Fitting a nanobody to the protease Prp

The site on Prp, a bacterial ribosomal processing cysteine protease, mixes hydrophobic side chains with serines, glutamates and exposed backbone. A binder has to cover the greasy parts without stranding polar groups that would otherwise bond to water.

Target sequence: MIQIRIREVDGHFIGLHFSGHAGSDEPGRDLICAAISSIAFGTLNALETMKPQQKLSVEENEIDIEVLNPDQVTDTILRTAYIQCETVRDQNQEFIQIKKEKVK

Starting nanobody: QVQLQESGGGLVQPGGSLRLSCAASGSNIKFMTLGWYRQPPGKQREWVATITYKGNTKYADSVKGRFAISRDNAKNTVYLQMNDLKPEDTAVYYCNASLLYISSWGQGTQVTVSS

Structure prediction before any mutation:
């Protein structure tokens, strides 16, 4: 199960986390993995291009993004990533779980 | 997907040095974990070295102290400096790039260490 977690404070997206594994060799699994990886990669690149100096962690099967200076640009980037992940999940619910968490 | 192309292989005498390059195109390598693998004649592909996006390196025991992996994100390129080469280092060397759930492989470059 691919796990995607969004962290939110005061209506701003301040974190995005990718973890987990698709599990088995199912037909179409490669396409789902490629789609989610592309969204994660595009989000990392967008932040680095437009709002560098965020806190990023990239490990073998895990990506964490923490926004240190939230603004409208970082919020838009993360919301776009969230919507894209939901778009992929909507036809692949057995492989992808998305949770939004409010943080204080 | 990122496309990877290795170069710099060749024939070298024992004790010699080679520098392999792997040029990436189609995507930048900035956040990718990059690696070198090799396939000796008649053997399975084996891991040689890895470098994370933060620049942390790891090496197979057989190459520690002789090989050095590095990356140049501005040139979209990863390198393998190979020193004190031995006949057992003879193999096809493959570049690998991975991010999250996907990875890409180059086509390989031949390294032959022979007197």
């Amino acid at each position: 199960m691919i796990q995607i977690r969004i962290r939110e404070v005061d209506g701003h997206f301040i974190g995005l986390h990718f973890s987990g594994h698709a599990g088995s060799d199912e037909p179409g699994r490669d396409l789902i993995c490629a789609a989610i990886s592309s969204i994660a990669f595009g989000t990392l690149n967008a932040l680095e291009t437009m709002k560098p100096q965020q806190k990023l962690s990239v490990e073998e099967n895990e990506i964490d993004i923490e926004v240190l200076n939230p603004d409208q640009v970082t919020d838009t980037i993360l919301r776009t990533a969230y919507i894209q992940c939901e778009t992929v999940r909507d036809q692949n619910q057995e492989f992808i779980q998305i949770k939004k968490e409010k943080v204080k | 997907q990122v496309q990877l192309q290795e170069s710099g292989g060749g024939l070298v005498q024992p004790g010699g040095s080679l520098r392999l390059s792997c040029a990436a195109s189609g995507s930048n390598i900035k956040f990718m974990t990059l690696g070198w693998y090799r396939q000796p004649p008649g053997k399975q592909r084996e891991w040689v070295a890895t470098i994370t996006y933060k620049g942390n390196t790891k090496y197979a025991d057989s190459v520690k102290g002789r090989f050095a992996i590095s990356r140049d994100n501005a040139k979209n390129t990863v390198y393998l400096q190979m020193n004190d080469l031995k006949p057992e280092d003879t193999a096809v060397y493959y570049c690998n790039a991975s991010l999250l759930y996907i990875s890409s492989w180059g086509q390989g470059t031949q390294v032959t260490v022979s007197s």

Every structure and change in binding here is predicted, not measured. Numbering is sequential along each chain rather than by an antibody scheme. Each variant is compared with the parent sequence, meaning the best design so far.

The variant N28S, F31R, Y53H, L100F is predicted to destabilize the complex strongly. In the parent sequence, CDR1's N28 hydrogen-bonds to target N45, and F31 lies against target L44, E48 and L56. CDR2's Y53 bonds to the target's L56 backbone, while CDR3's L100 nestles among target F18, S37 and N61 through I63. Arginine may suit the leucine patch poorly, but no reliable pose emerges to show it.

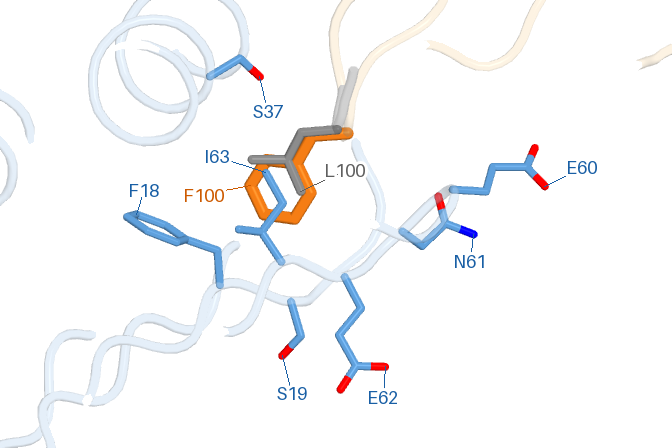
L100F near target F18, S37 and I63, with the old side chain gray, the new one orange and target residues blue. Each close-up shows one of several predicted models, with close polar atoms joined by dashes; the text follows the consensus of the predictions, so the two can differ.

N28M with Y53D is also strongly disfavored by the calculation. Methionine lacks the amide that bonds to target N45, and aspartate lacks the ring that covers target V58. The variant's placement is uncertain, and neither swap can be blamed alone.

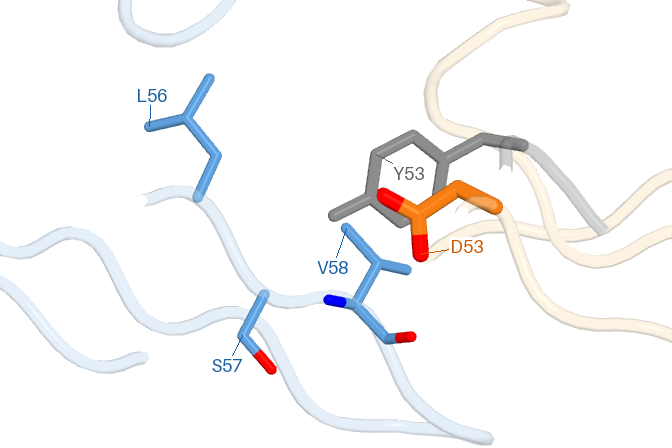
Y53D beside target L56, S57 and V58.

Combining N28F, L100F, Y101F and I102F is predicted to destabilize the complex. The binder's Y101 normally sits among target I2, G20, H21 and C33, with I102 against the target helix at A34 and S37. Three consecutive phenylalanines may crowd CDR3, though the new contacts cannot be read with confidence.

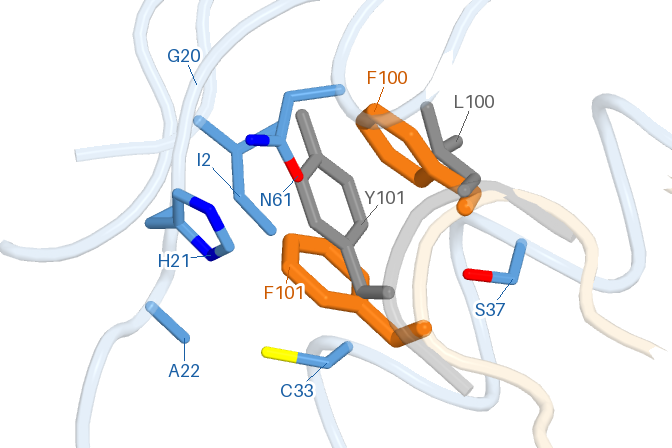
L100F and Y101F with target I2, C33, S37 and N61.

The calculation disfavors N28S with L100M. Serine shortens the reach toward target N45, and a flexible chain replaces the branched leucine beside target I63. Either could loosen the fit, but there is no dependable structure to check.

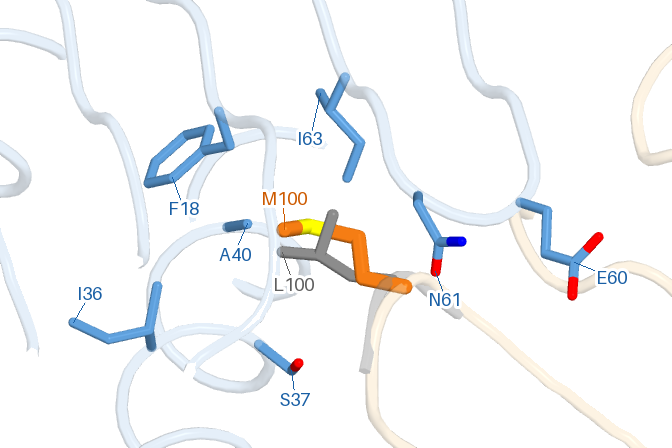
L100M near target F18, S37 and I63.

For K30Y, M32W, L100W and Y101V together, the prediction is a large destabilization. The binder gives up the charge that pairs K30 with target E48, adds bulk where M32 meets target F41, and reverses the small-then-large pattern at 100 and 101. How it would then sit is unresolved.

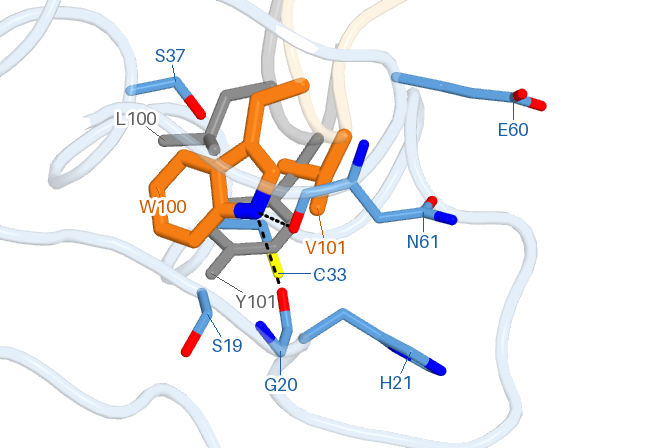
L100W and Y101V with target G20, C33, S37 and N61.

F31Y plus Y101A is heavily disfavored by the calculation. Alanine cannot fill the space between target I2, G20 and C33, and the tyrosine brings a hydroxyl toward target L44 and L56. Both are plausible costs, inferred without a trustworthy pose.

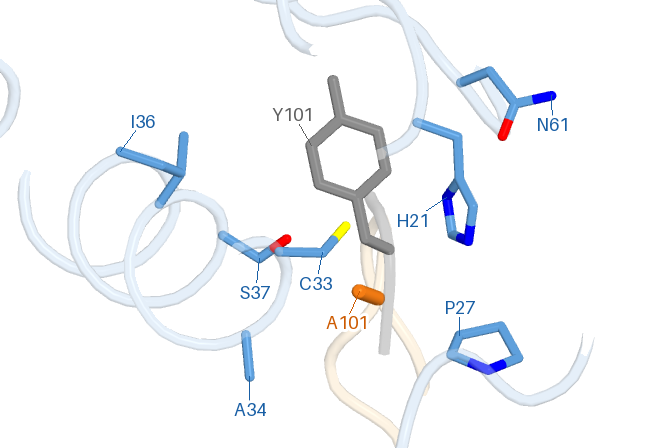
Y101A near target H21, C33 and S37.

Pairing Y53F with Y101Q is predicted to destabilize the complex greatly. Binder position 53 keeps its ring but loses its hydroxyl, while 101 keeps hydrogen-bonding ability but loses its ring. The binding geometry is uncertain, though glutamine may be a poor substitute for a flat surface against target G20 and C33.

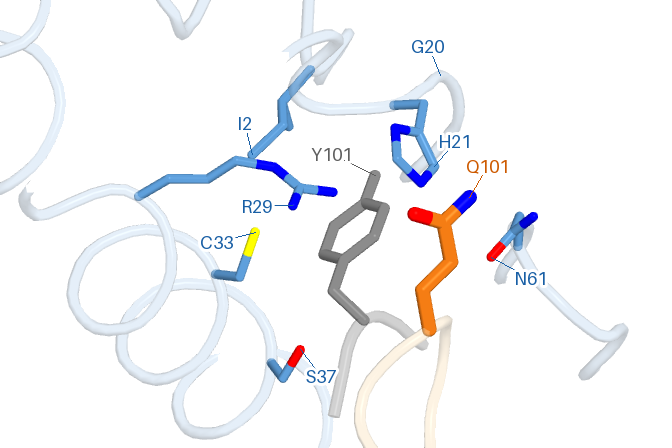
Y101Q, laid onto the earlier design's pose, with target I2, G20, H21 and C33.

The calculation strongly disfavors F31T with I102M. Threonine is probably too short to span target L44 and L56, and methionine changes the shape presented to target A34 and S37. No clear pose separates these effects, and the starting nanobody remains the parent sequence.

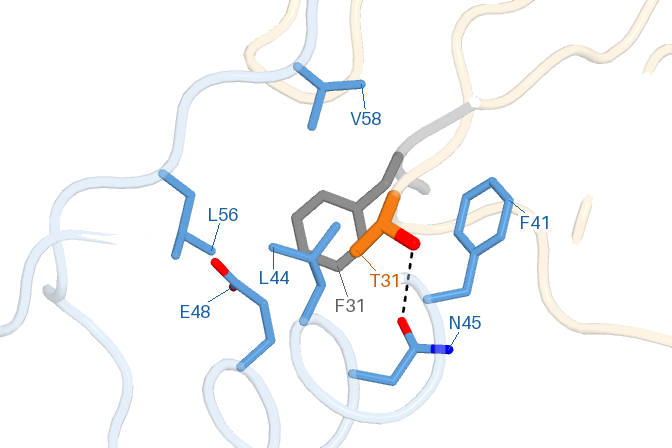
F31T facing target L44, E48 and L56.

M32Q with Y101F leaves predicted stability about unchanged and is not kept. F101 loses tyrosine's hydrogen bonds to the backbone of target S19 and G20, but packs against both, adds target A22 and I36, and retains its own backbone bond to target S37. The binder's Q32 only grazes target F41, and S27 loses that contact. The hydroxyl at 101 appears dispensable when a ring remains.

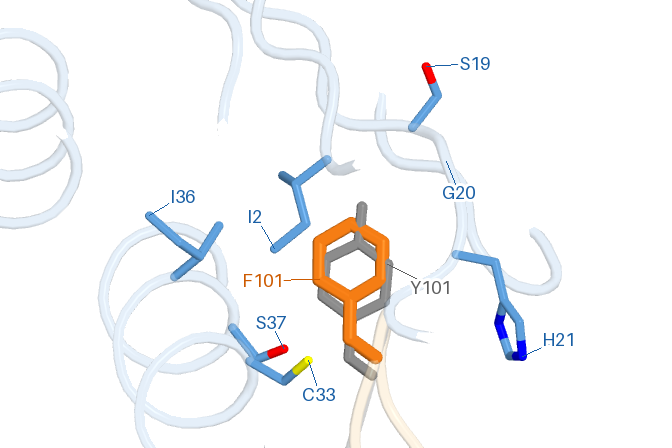
Y101F among target I2, S19, G20, C33 and I36.

S27N with Y101W is predicted to stabilize the complex, and this variant becomes the parent sequence. N27 rests on target F41, as serine did. W101 contacts target I2, S19, G20, A22, C33 and I36 and keeps the backbone bond to S37. The larger indole plausibly fills this pocket more completely, although N27 may share the credit.

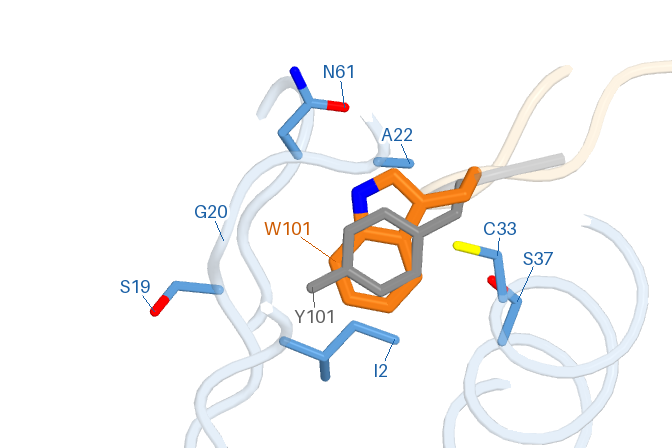
Y101W among target I2, S19, G20, A22 and C33.

F31Y with W101F is disfavored by the calculation. Y31 still touches target L44 and L56 and now hydrogen-bonds to E48, while F101 no longer reaches target A22. The smaller ring may fill the pocket less well, or the new bond may not repay the cost of taking a hydroxyl out of water.

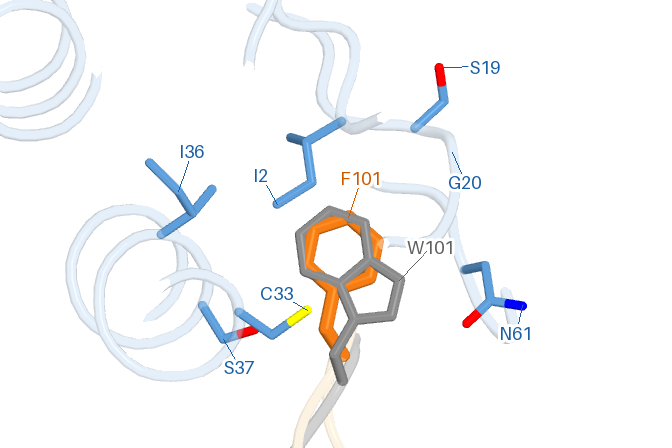
W101F with target I2, G20, C33 and I36.

The calculation favors T52N with L99I, and both swaps carry forward. In CDR3, I99 keeps leucine's contacts with target F41 and I63 and adds V58. Binder position 52 has no lasting target contact before or after, but its neighbor Y53 gains a hydrogen bond to the target's V58 backbone. Isoleucine's branching may fit this hydrophobic patch better, and N52 may adjust CDR2 indirectly.

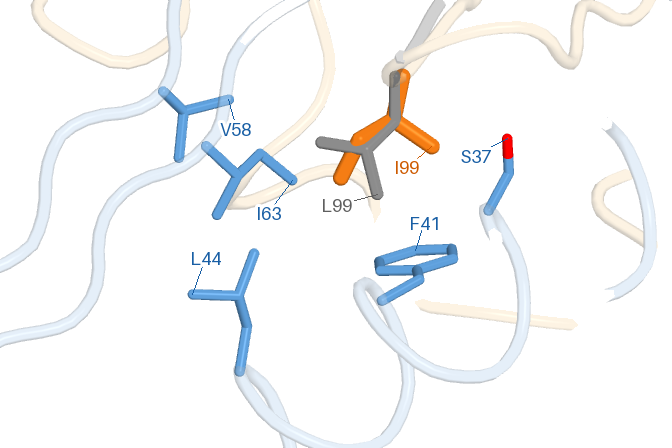
L99I beside target F41, V58 and I63.

Together, F31H and L100F are predicted to destabilize the complex severely. The smaller, more polar H31 holds target L44 and E48 but loses L56. F100 adds target S19 to leucine's contacts, yet neighboring W101 loses target I36. Thinner hydrophobic cover at 31 and crowding in CDR3 are both reasonable suspects.

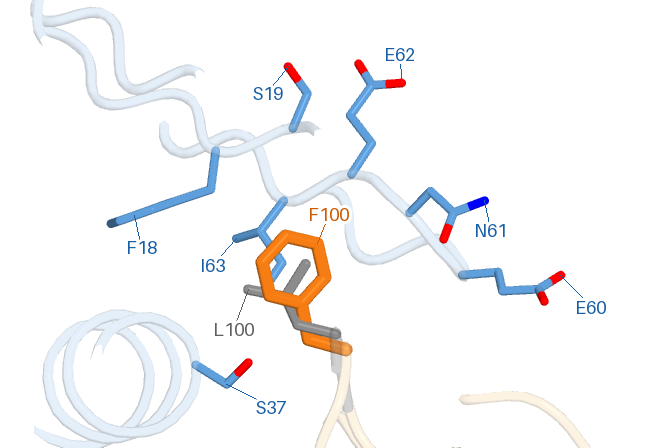
L100F near target F18, S19, S37 and I63.

G55L with I102L is essentially neutral in the calculation, so the parent sequence stays. Binder position 55, in CDR2, makes no persistent contact as either residue. L102 keeps target A34 but lets go of S37, and W101 again loses target I36, which suggests that these particular contacts matter little.

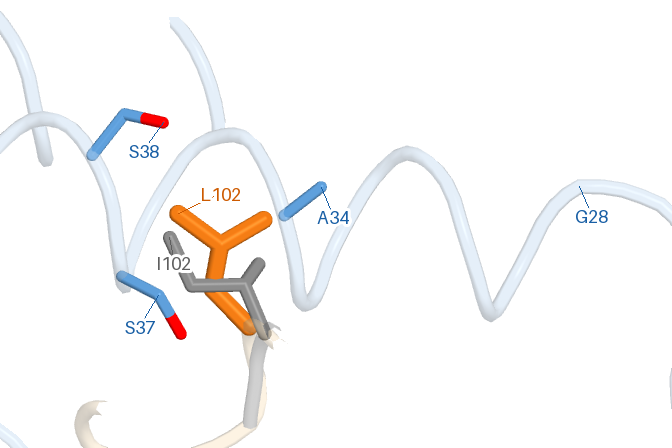
I102L next to target A34, S37 and S38.

The variant N28G, K30H, Y53D, N56T is predicted to stabilize the complex and becomes the parent sequence. The swapped residues' own contacts do not explain why. G28 only brushes target F41 and N45, H30 trades the salt bridge with target E48 for a hydrogen bond, D53 loses the bonds to the backbone of target L56 and V58, and position 56 still has no steady partner.

The gains appear nearby. The binder's K54 now bonds to the target's V58 backbone and forms a salt bridge with E59, and binder F31 reaches target F41, although N27 loses target F41 and L100 loses target F18. Smaller side chains may let the loops settle differently. Y53D was strongly disfavored alongside N28M, so its effect may depend on the surrounding sequence.

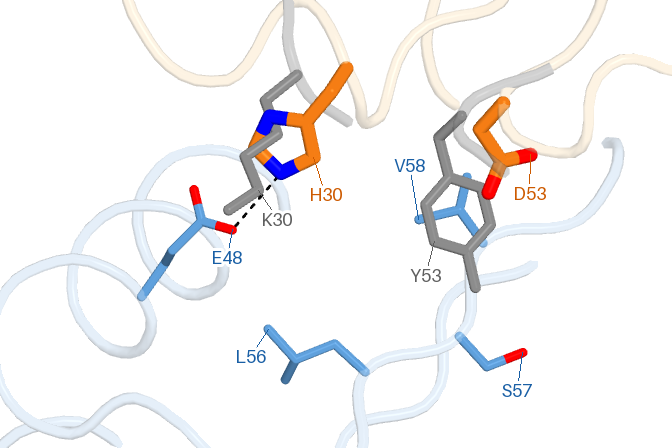
Y53D and K30H with target E48, L56, S57 and V58.

K54D with L100Q is strongly disfavored by the calculation. Aspartate puts a negative charge where lysine paired with target E59, and glutamine puts a polar amide where leucine met target I63. Repulsion and poorer packing are likely, though the variant has no reliable pose to confirm either.

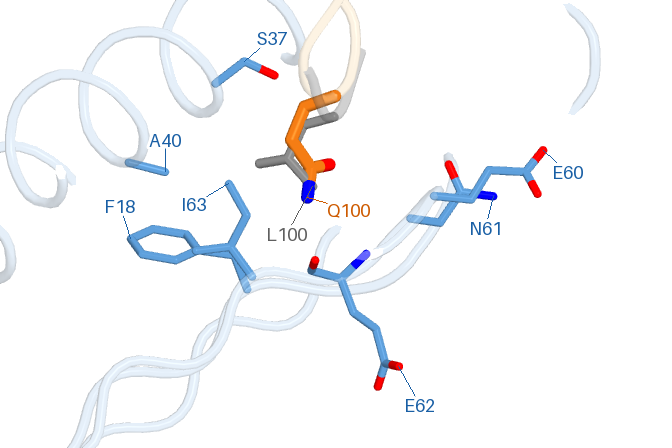
L100Q near target S37, N61, E62 and I63.

The best design overall carries S27N, N28G, K30H, T52N, Y53D, N56T, L99I and Y101W. The calculation favors it greatly over the start and models its interface with confidence.

Final sequence: QVQLQESGGGLVQPGGSLRLSCAASGNGIHFMTLGWYRQPPGKQREWVATINDKGTTKYADSVKGRFAISRDNAKNTVYLQMNDLKPEDTAVYYCNASILWISSWGQGTQVTVSS

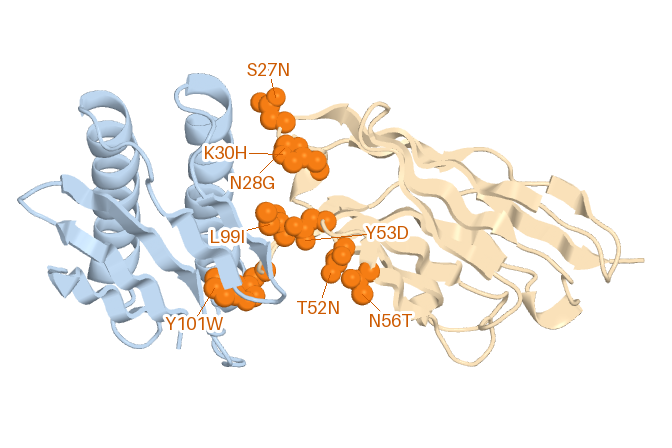
The whole final complex, with the target pale blue, the binder pale orange and side chains that differ from the start as orange spheres.

The predictions favor a hydrophobic CDR3 built around a large aromatic at 101. In the final model, W101 lies against target I2, S19 and C33, hydrogen-bonds to N61 and holds S37 through its backbone. Branched aliphatic residues flank it: I99 on target F41, V58 and I63, L100 on target S37 and N61 through I63, and I102 on target A34 and S37. In CDR1, F31 covers target F41, L44, L56 and V58, with M32 also on target F41. Polar partners meet the glutamates, binder H30 at target E48 and binder K54 at target E59.

The predictions argue against a nonaromatic residue at binder position 101, a more polar one at 31, replacing leucine at 100, or an acid at 54. Each of those swaps came with others, so they are patterns rather than isolated effects. What the calculation favors is keeping the hydrophobic center intact while allowing peripheral hydrogen bonds, such as those from binder positions 28 and 53, to be traded for others.